Side-chain requirements of a minibinder against a phage head closure protein

The target, a phage head closure protein from Eubacteriales, poses a problem of mixed chemistry. Its site spans a helix, a loop and neighbouring strands, where aromatic rings lie among polar and charged groups. A binder must cover the rings while replacing the hydrogen bonds that polar groups lose with water. None of these binders has been made or assayed; all structures and binding effects are computed.

Target sequence: MWDEVIELGNYIETIVHGEVIQTLEWTTIFANKKSVRQSEFYEARNLGLKPELVFEVHSFEFNNNEKIRFPIGVNGKEYDIIRAYDKGEKTELTVTSFTGGEV

Starting three-helix binder: QTEAEENQQDMDEFFKLIEGLPKEERREVIAEMKEFTDSKLADPQLADEFNAEFRRALDEAEAAQ

Modelled complex:
Amino acid sequence: MWDEVIELGNYIETIVHGEVIQTLEWTTIFANKKSVRQSEFYEARNLGLKPELVFEVHSFEFNNNEKIRFPIGVNGKEYDIIRAYDKGEKTELTVTSFTGGEV
Amino acid sequence: QTEAEENQQDMDEFFKLIEGLPKEERREVIAEMKEFTDSKLADPQLADEFNAEFRRALDEAEAAQ
Repeated sequence: MWDEVIELGNYIETIVHGEVIQTLEWTTIFANKKSVRQSEFYEARNLGLKPELVFEVHSFEFNNNEKIRFPIGVNGKEYDIIRAYDKGEKTELTVTSFTGGEV
Repeated sequence: QTEAEENQQDMDEFFKLIEGLPKEERREVIAEMKEFTDSKLADPQLADEFNAEFRRALDEAEAAQ
């Protein structure tokens, strides 16, 4: 019921002291927390991914964001968005914190 | 289509997808799905009757192997 508050993240590039650095820009939105569907979990498993949650958001708020932070704040847990399923006015974002390429 | 119908279709699709796996791989997938479903049932915001039903179906499928 739109009672969760999450942050959508995009990597942006900025120039600091003549160097290009990549930072995350966070935008705070409301969402519905949902469980991952069984078939989606199985399909992701076959790709070596381990989806954990689905956040349903208003589609106009999603703009190819790459990450979610939940709970909000600097101490929140960061997730990668591995699937965005457009349902019209709402978009389901499947997330994981277990991506193999991150340390 | 209702949420209950979608959930039932998703469960049916899952079991159909794993029917084609070698026995040892199917056992592994069932074990992983049991662990995943148990984590949902442990979360008060995610726990529901459908996940409880799916958990029982996983036990039945494991016993049938």

Each variant is built on and compared with the reference, the best design so far. Substitutions are always in the binder.

(1) Glutamate 6 is changed to phenylalanine, aspartate 10 to asparagine and phenylalanine 50 to tryptophan. Glu6 forms a salt bridge with target Arg37, Asp10 hydrogen-bonds to target Gln38 and Ser39, and Phe50 rests against Gln38. Together the substitutions are predicted to weaken binding. No reliable pose emerges; removing two negative charges near Arg37 may contribute.

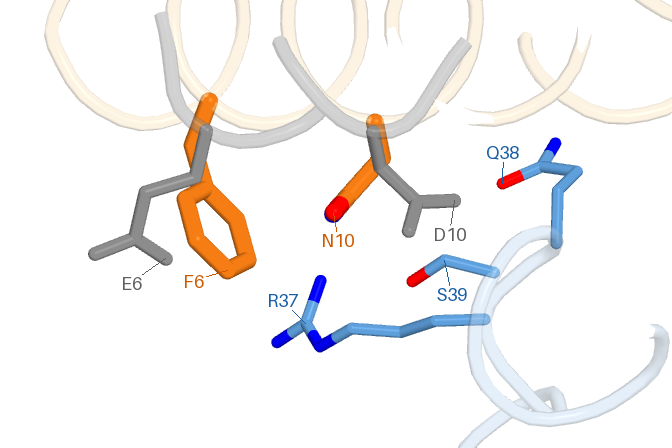
Aspartate 10 to asparagine and glutamate 6 to phenylalanine near target Arg37, Gln38 and Ser39, with old side chains gray, new ones orange and target residues blue. The close-ups each come from a single predicted structure, whose polar contacts are dashed; only those that persist from model to model count as bonds in the text.

(2) Methionine 33, lysine 40 and phenylalanine 54 each become glutamine. Met33 touches target Gln38 and Phe41, Lys40 touches Ser35 and hydrogen-bonds to the Val36 backbone, and Phe54 lies against Gln38. The variant is predicted to enhance affinity and becomes the reference. Gln40 and Gln54 keep the old contacts, while Gln33 still meets Phe41 and hydrogen-bonds to both backbone and side chain of Gln38. Binder Thr37 also bonds to Gln38, as Phe50 loses contact. Satisfying this target amide plausibly helps, although no substitution is isolated.

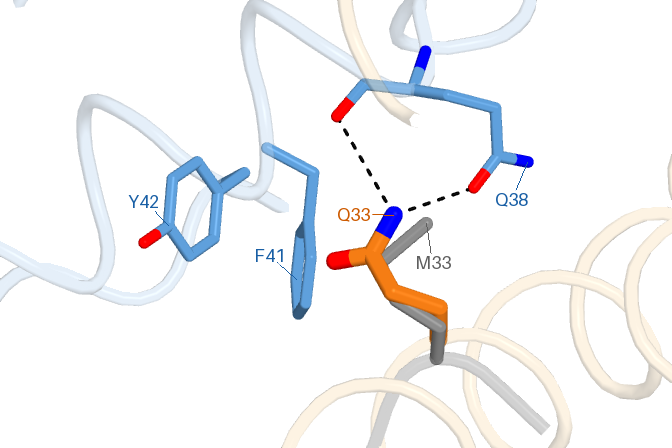
Methionine 33 to glutamine, with target Gln38, Phe41 and Tyr42.

(3) Valine 29, which lies against target Tyr42, is changed to serine. In the model, this variant seems to bind far less strongly than the reference. Its placement is uncertain, but a small hydroxyl side chain probably covers the ring poorly.

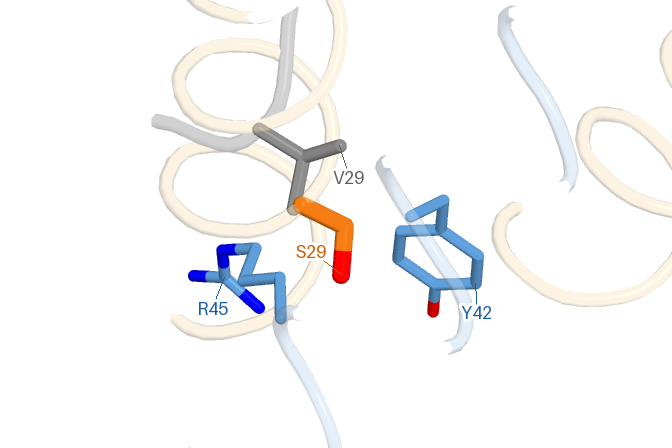
Valine 29 to serine, overlaid on the reference pose, with target Tyr42 and Arg45.

(4) Glutamate 6 becomes glutamine, aspartate 10 phenylalanine and glutamate 32 proline. The glutamates pair with target Arg37 and Arg45 respectively, and Asp10 hydrogen-bonds to Gln38 and Ser39. These changes greatly weaken predicted binding, leaving no dependable pose. Three carboxylates disappear and proline may disrupt the second helix, so the cause cannot be assigned.

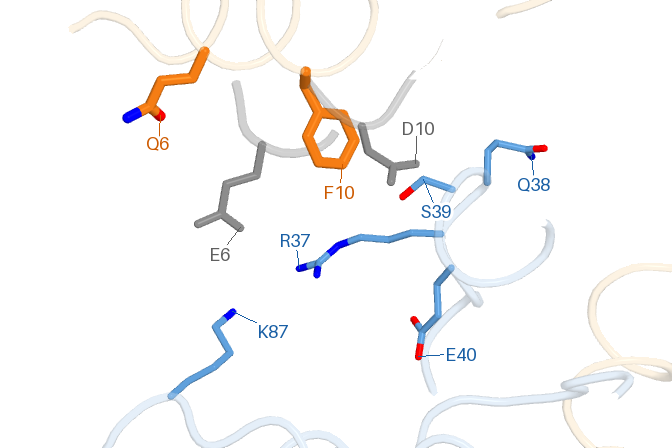
Aspartate 10 to phenylalanine and glutamate 6 to glutamine, overlaid on the reference pose, with target Arg37, Gln38, Ser39, Glu40 and Lys87.

(5) Phenylalanine 14 is changed to alanine and isoleucine 18 to glutamine. Both contact target Tyr42, and Phe14 also covers Gln38 and Ser39. The variant is computed to lower affinity sharply. It cannot be placed with confidence, perhaps because the nonpolar surface facing Tyr42 shrinks.

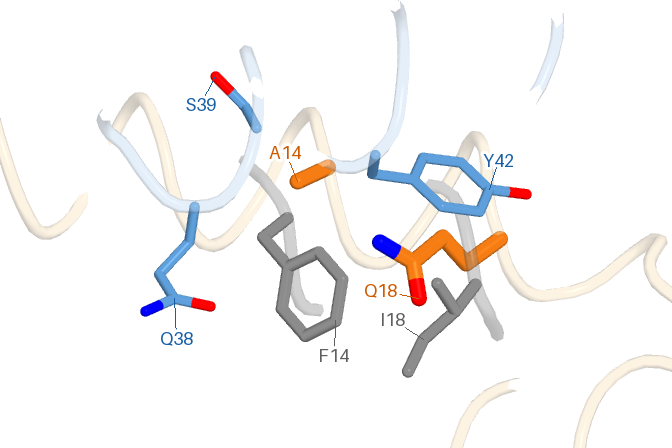
Phenylalanine 14 to alanine and isoleucine 18 to glutamine, overlaid on the reference pose, with target Gln38, Ser39 and Tyr42.

(6) Phenylalanine 14 becomes threonine, threonine 37 isoleucine and leucine 46 glutamate. Phe14 covers target Gln38, Ser39 and Tyr42, Thr37 hydrogen-bonds to Gln38, and Leu46 rests on Lys33, Lys34 and Ser35. Modelled binding appears much weaker than the reference's, with no settled pose. Two hydrophobic side chains and a hydroxyl are lost, and any of them could matter.

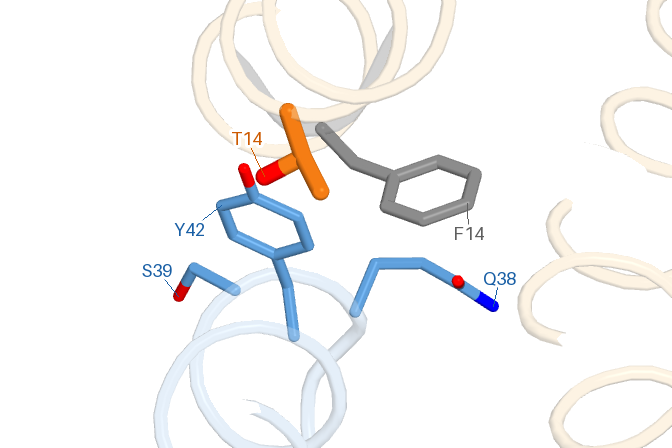
Phenylalanine 14 to threonine, with target Gln38, Ser39 and Tyr42.

(7) Phenylalanine 36, touching target Val36, Phe41 and Glu52, is changed to methionine. This substitution is predicted to strengthen binding and is carried forward. Met36 contacts Gln38 and Phe41, suggesting that a flexible nonpolar chain fits beside them better than a rigid ring.

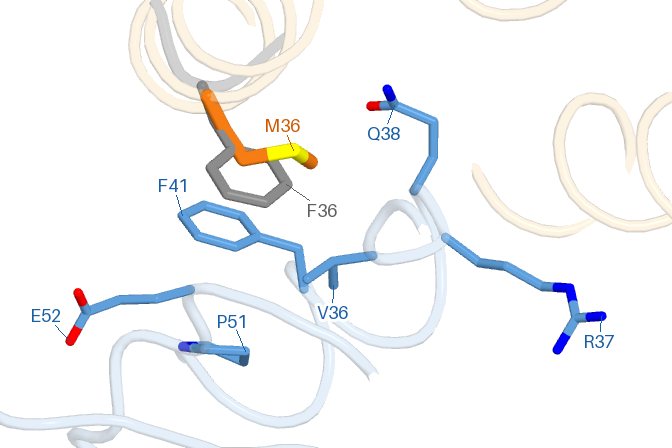
Phenylalanine 36 to methionine, with target Val36, Arg37, Gln38, Phe41, Pro51 and Glu52.

(8) Leucine 17 becomes methionine and glutamine 45 lysine. Leu17 touches target Tyr42 and Glu43, while Gln45 hydrogen-bonds to Glu4 and Lys33. The variant is predicted to preserve affinity, and the reference stands. Met17 additionally reaches Ser39, and Lys45 forms salt bridges with target Asp3 and Glu4. These may merely compensate for the lost hydrogen bonds and the like charge of Lys33.

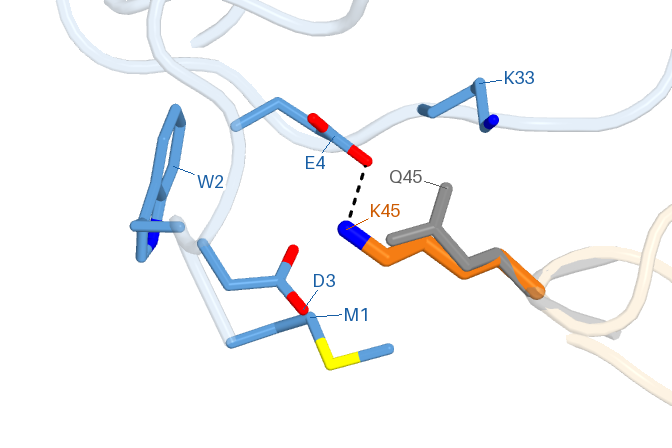
Glutamine 45 to lysine, with target Met1, Trp2, Asp3, Glu4 and Lys33.

(9) Leucine 46 is changed to glutamine and leucine 58 to alanine. Leu46 lies against target Lys33 and Lys34; Leu58 only grazes Gln38. The variant seems, by prediction, to bind far more weakly, and its pose is unresolved. The lysines' hydrocarbon stems may favor leucine, or Ala58 may loosen the binder's core.

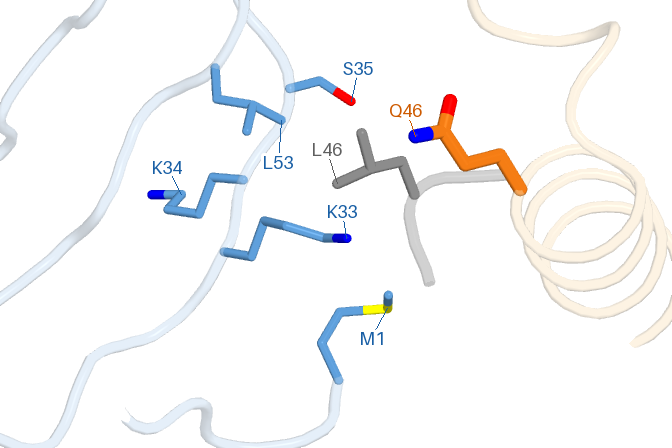
Leucine 46 to glutamine, overlaid on the reference pose, with target Met1, Lys33, Lys34, Ser35 and Leu53.

(10) Leucine 17, contacting target Tyr42 and Glu43, is changed to methionine alone. This leaves predicted binding about as it is, and the reference is retained. Met17 keeps both contacts and adds Ser39, apparently a fair exchange between similarly sized chains. By comparison, Lys45 in variant 8 also looks neutral.

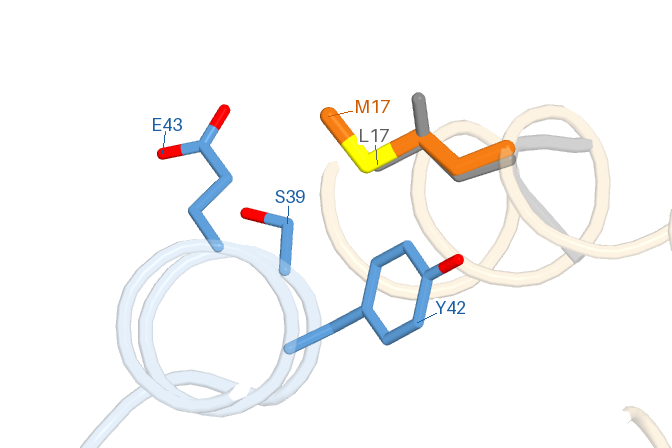
Leucine 17 to methionine, with target Ser39, Tyr42 and Glu43.

(11) Phenylalanine 14 becomes leucine, glutamate 32 glycine and glutamine 33 serine. Phe14 covers target Gln38, Ser39 and Tyr42, Glu32 pairs with Arg45, and Gln33 hydrogen-bonds to Gln38. The variant is modelled as strongly affinity-lowering and lacks a credible pose. The smaller side chains may fall short of their partners, and glycine may destabilize the helix.

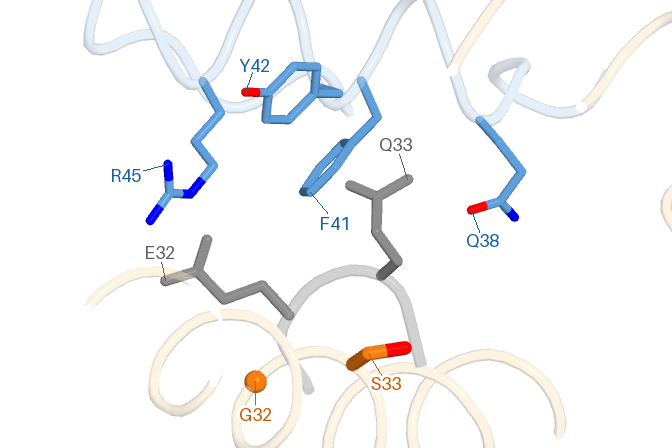
Glutamine 33 to serine and glutamate 32 to glycine, overlaid on the reference pose, with target Gln38, Phe41, Tyr42 and Arg45.

(12) Aspartate 10 is changed to asparagine, glutamine 33 to glycine and aspartate 43 to tryptophan. Asp10 hydrogen-bonds to target Gln38 and Ser39, Gln33 to Gln38, and Asp43 pairs with Lys33. Binding is expected to be far weaker than the reference's. No trustworthy arrangement is found, possibly because three polar anchors change at once.

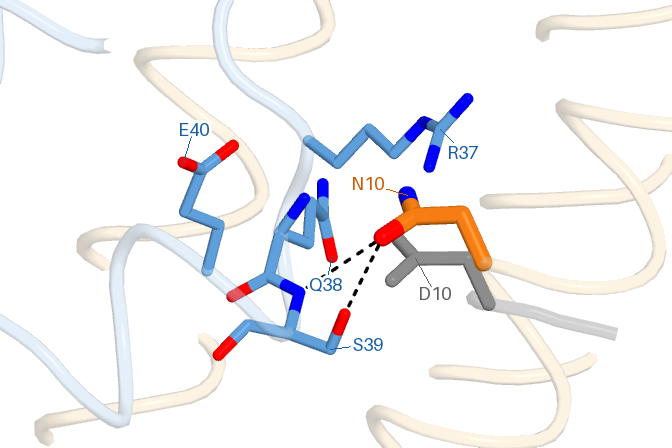
Aspartate 10 to asparagine, with target Arg37, Gln38, Ser39 and Glu40.

(13) Aspartate 10 and glutamine 45 become glutamate, and glutamine 54 reverts to phenylalanine. Asp10 hydrogen-bonds to target Gln38 and Ser39, Gln45 to Glu4 and Lys33, and Gln54 touches Gln38. The combination weakens predicted binding. Glu10 and Phe54 keep the old contacts, and Glu45 pairs with Lys33 but sits near the like-charged Glu4. Binder Gln33 also loses its bond to the Gln38 side chain. These costs may outweigh the gains, which include a salt bridge from binder Glu25 to target Arg45.

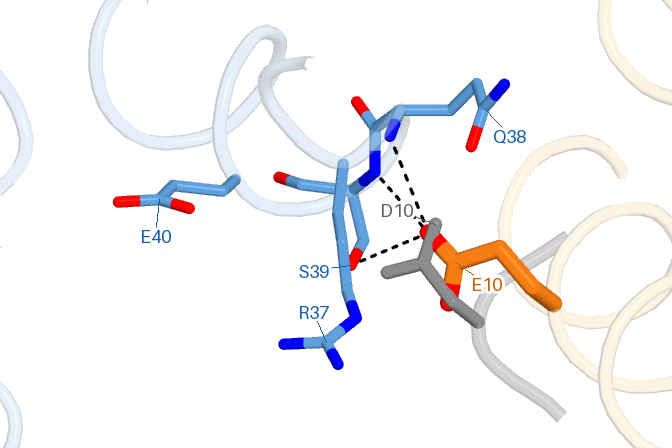
Aspartate 10 to glutamate, with target Arg37, Gln38, Ser39 and Glu40.

(14) Glutamate 3, which has no persistent target contact, is changed to serine. The variant is computed to be affinity-preserving and is not adopted. Ser3 likewise stays off the interface, which probably explains the tolerance.

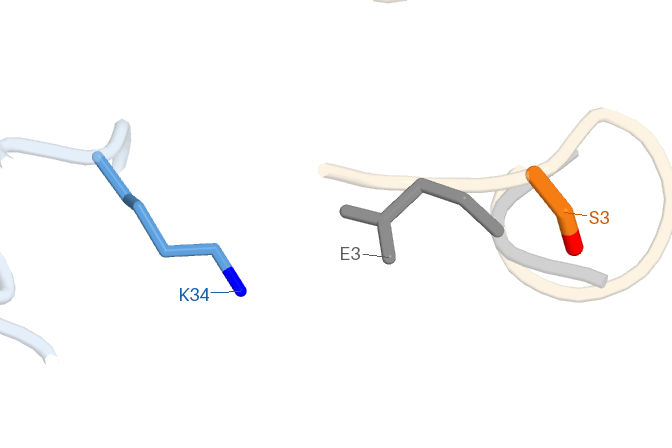
Glutamate 3 to serine, with target Lys34.

(15) Leucine 17, against target Tyr42 and Glu43, becomes phenylalanine. This variant appears in the prediction to bind much less strongly. Phe17 touches only Tyr42, and although binder Asn7 gains a hydrogen bond to target Arg37, binder Gln33 and Thr37 lose theirs to the Gln38 side chain. The rigid ring may shift the interface where leucine and methionine fit.

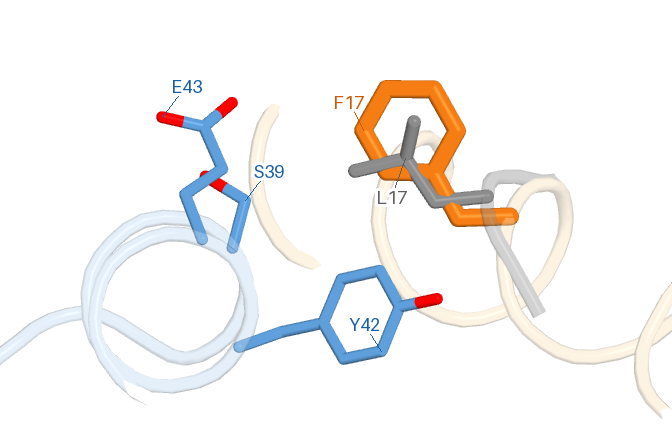
Leucine 17 to phenylalanine, with target Ser39, Tyr42 and Glu43.

(16) Leucine 17 is changed to methionine and arginine 27 to leucine. Leu17 touches target Tyr42 and Glu43; Arg27 makes no lasting contact. The pair is predicted to strengthen binding and becomes the reference. Met17 again adds Ser39, but was neutral alone, which points to Leu27 or the combination. Leu27 has no steady target contact either, so the contacts do not explain the gain.

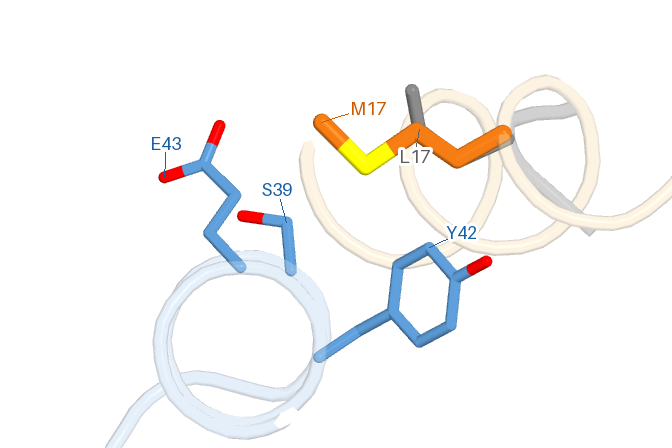
Leucine 17 to methionine, with target Ser39, Tyr42 and Glu43.

Variant 16 is the best design overall, carrying Met17, Leu27, Gln33, Met36, Gln40 and Gln54. Its interface is modelled with confidence, and its predicted binding far exceeds that of the start.

Final sequence: QTEAEENQQDMDEFFKMIEGLPKEERLEVIAEQKEMTDSQLADPQLADEFNAEQRRALDEAEAAQ

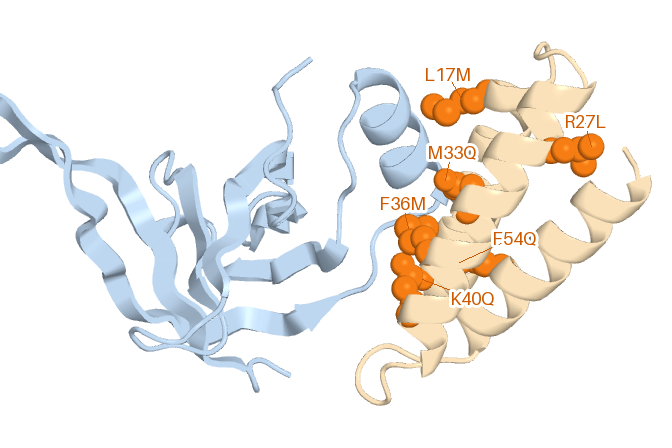
The final complex, with the target pale blue, the binder pale orange and side chains that differ from the start as orange spheres.

The predictions favor polar partners around target Gln38, supplied by binder Asp10, Gln33, Thr37 and Gln54, and nonpolar cover for the target's rings. Binder Phe14, Ile18, Val29 and leucine or methionine at 17 surround target Tyr42, while flexible Met36 suits Phe41. At the margins, binder Glu6 pairs with target Arg37, Glu28 and Glu32 with Arg45, and Asp43 with Lys33, beside the hydrophobic Leu46.

The clearest things to avoid are serine at binder position 29 and phenylalanine at 17, each tested alone. Evidence from combined substitutions also disfavors shrinking Phe14 or Gln33, making position 46 polar, removing carboxylates near the target's arginines, and placing proline or glycine in the second helix.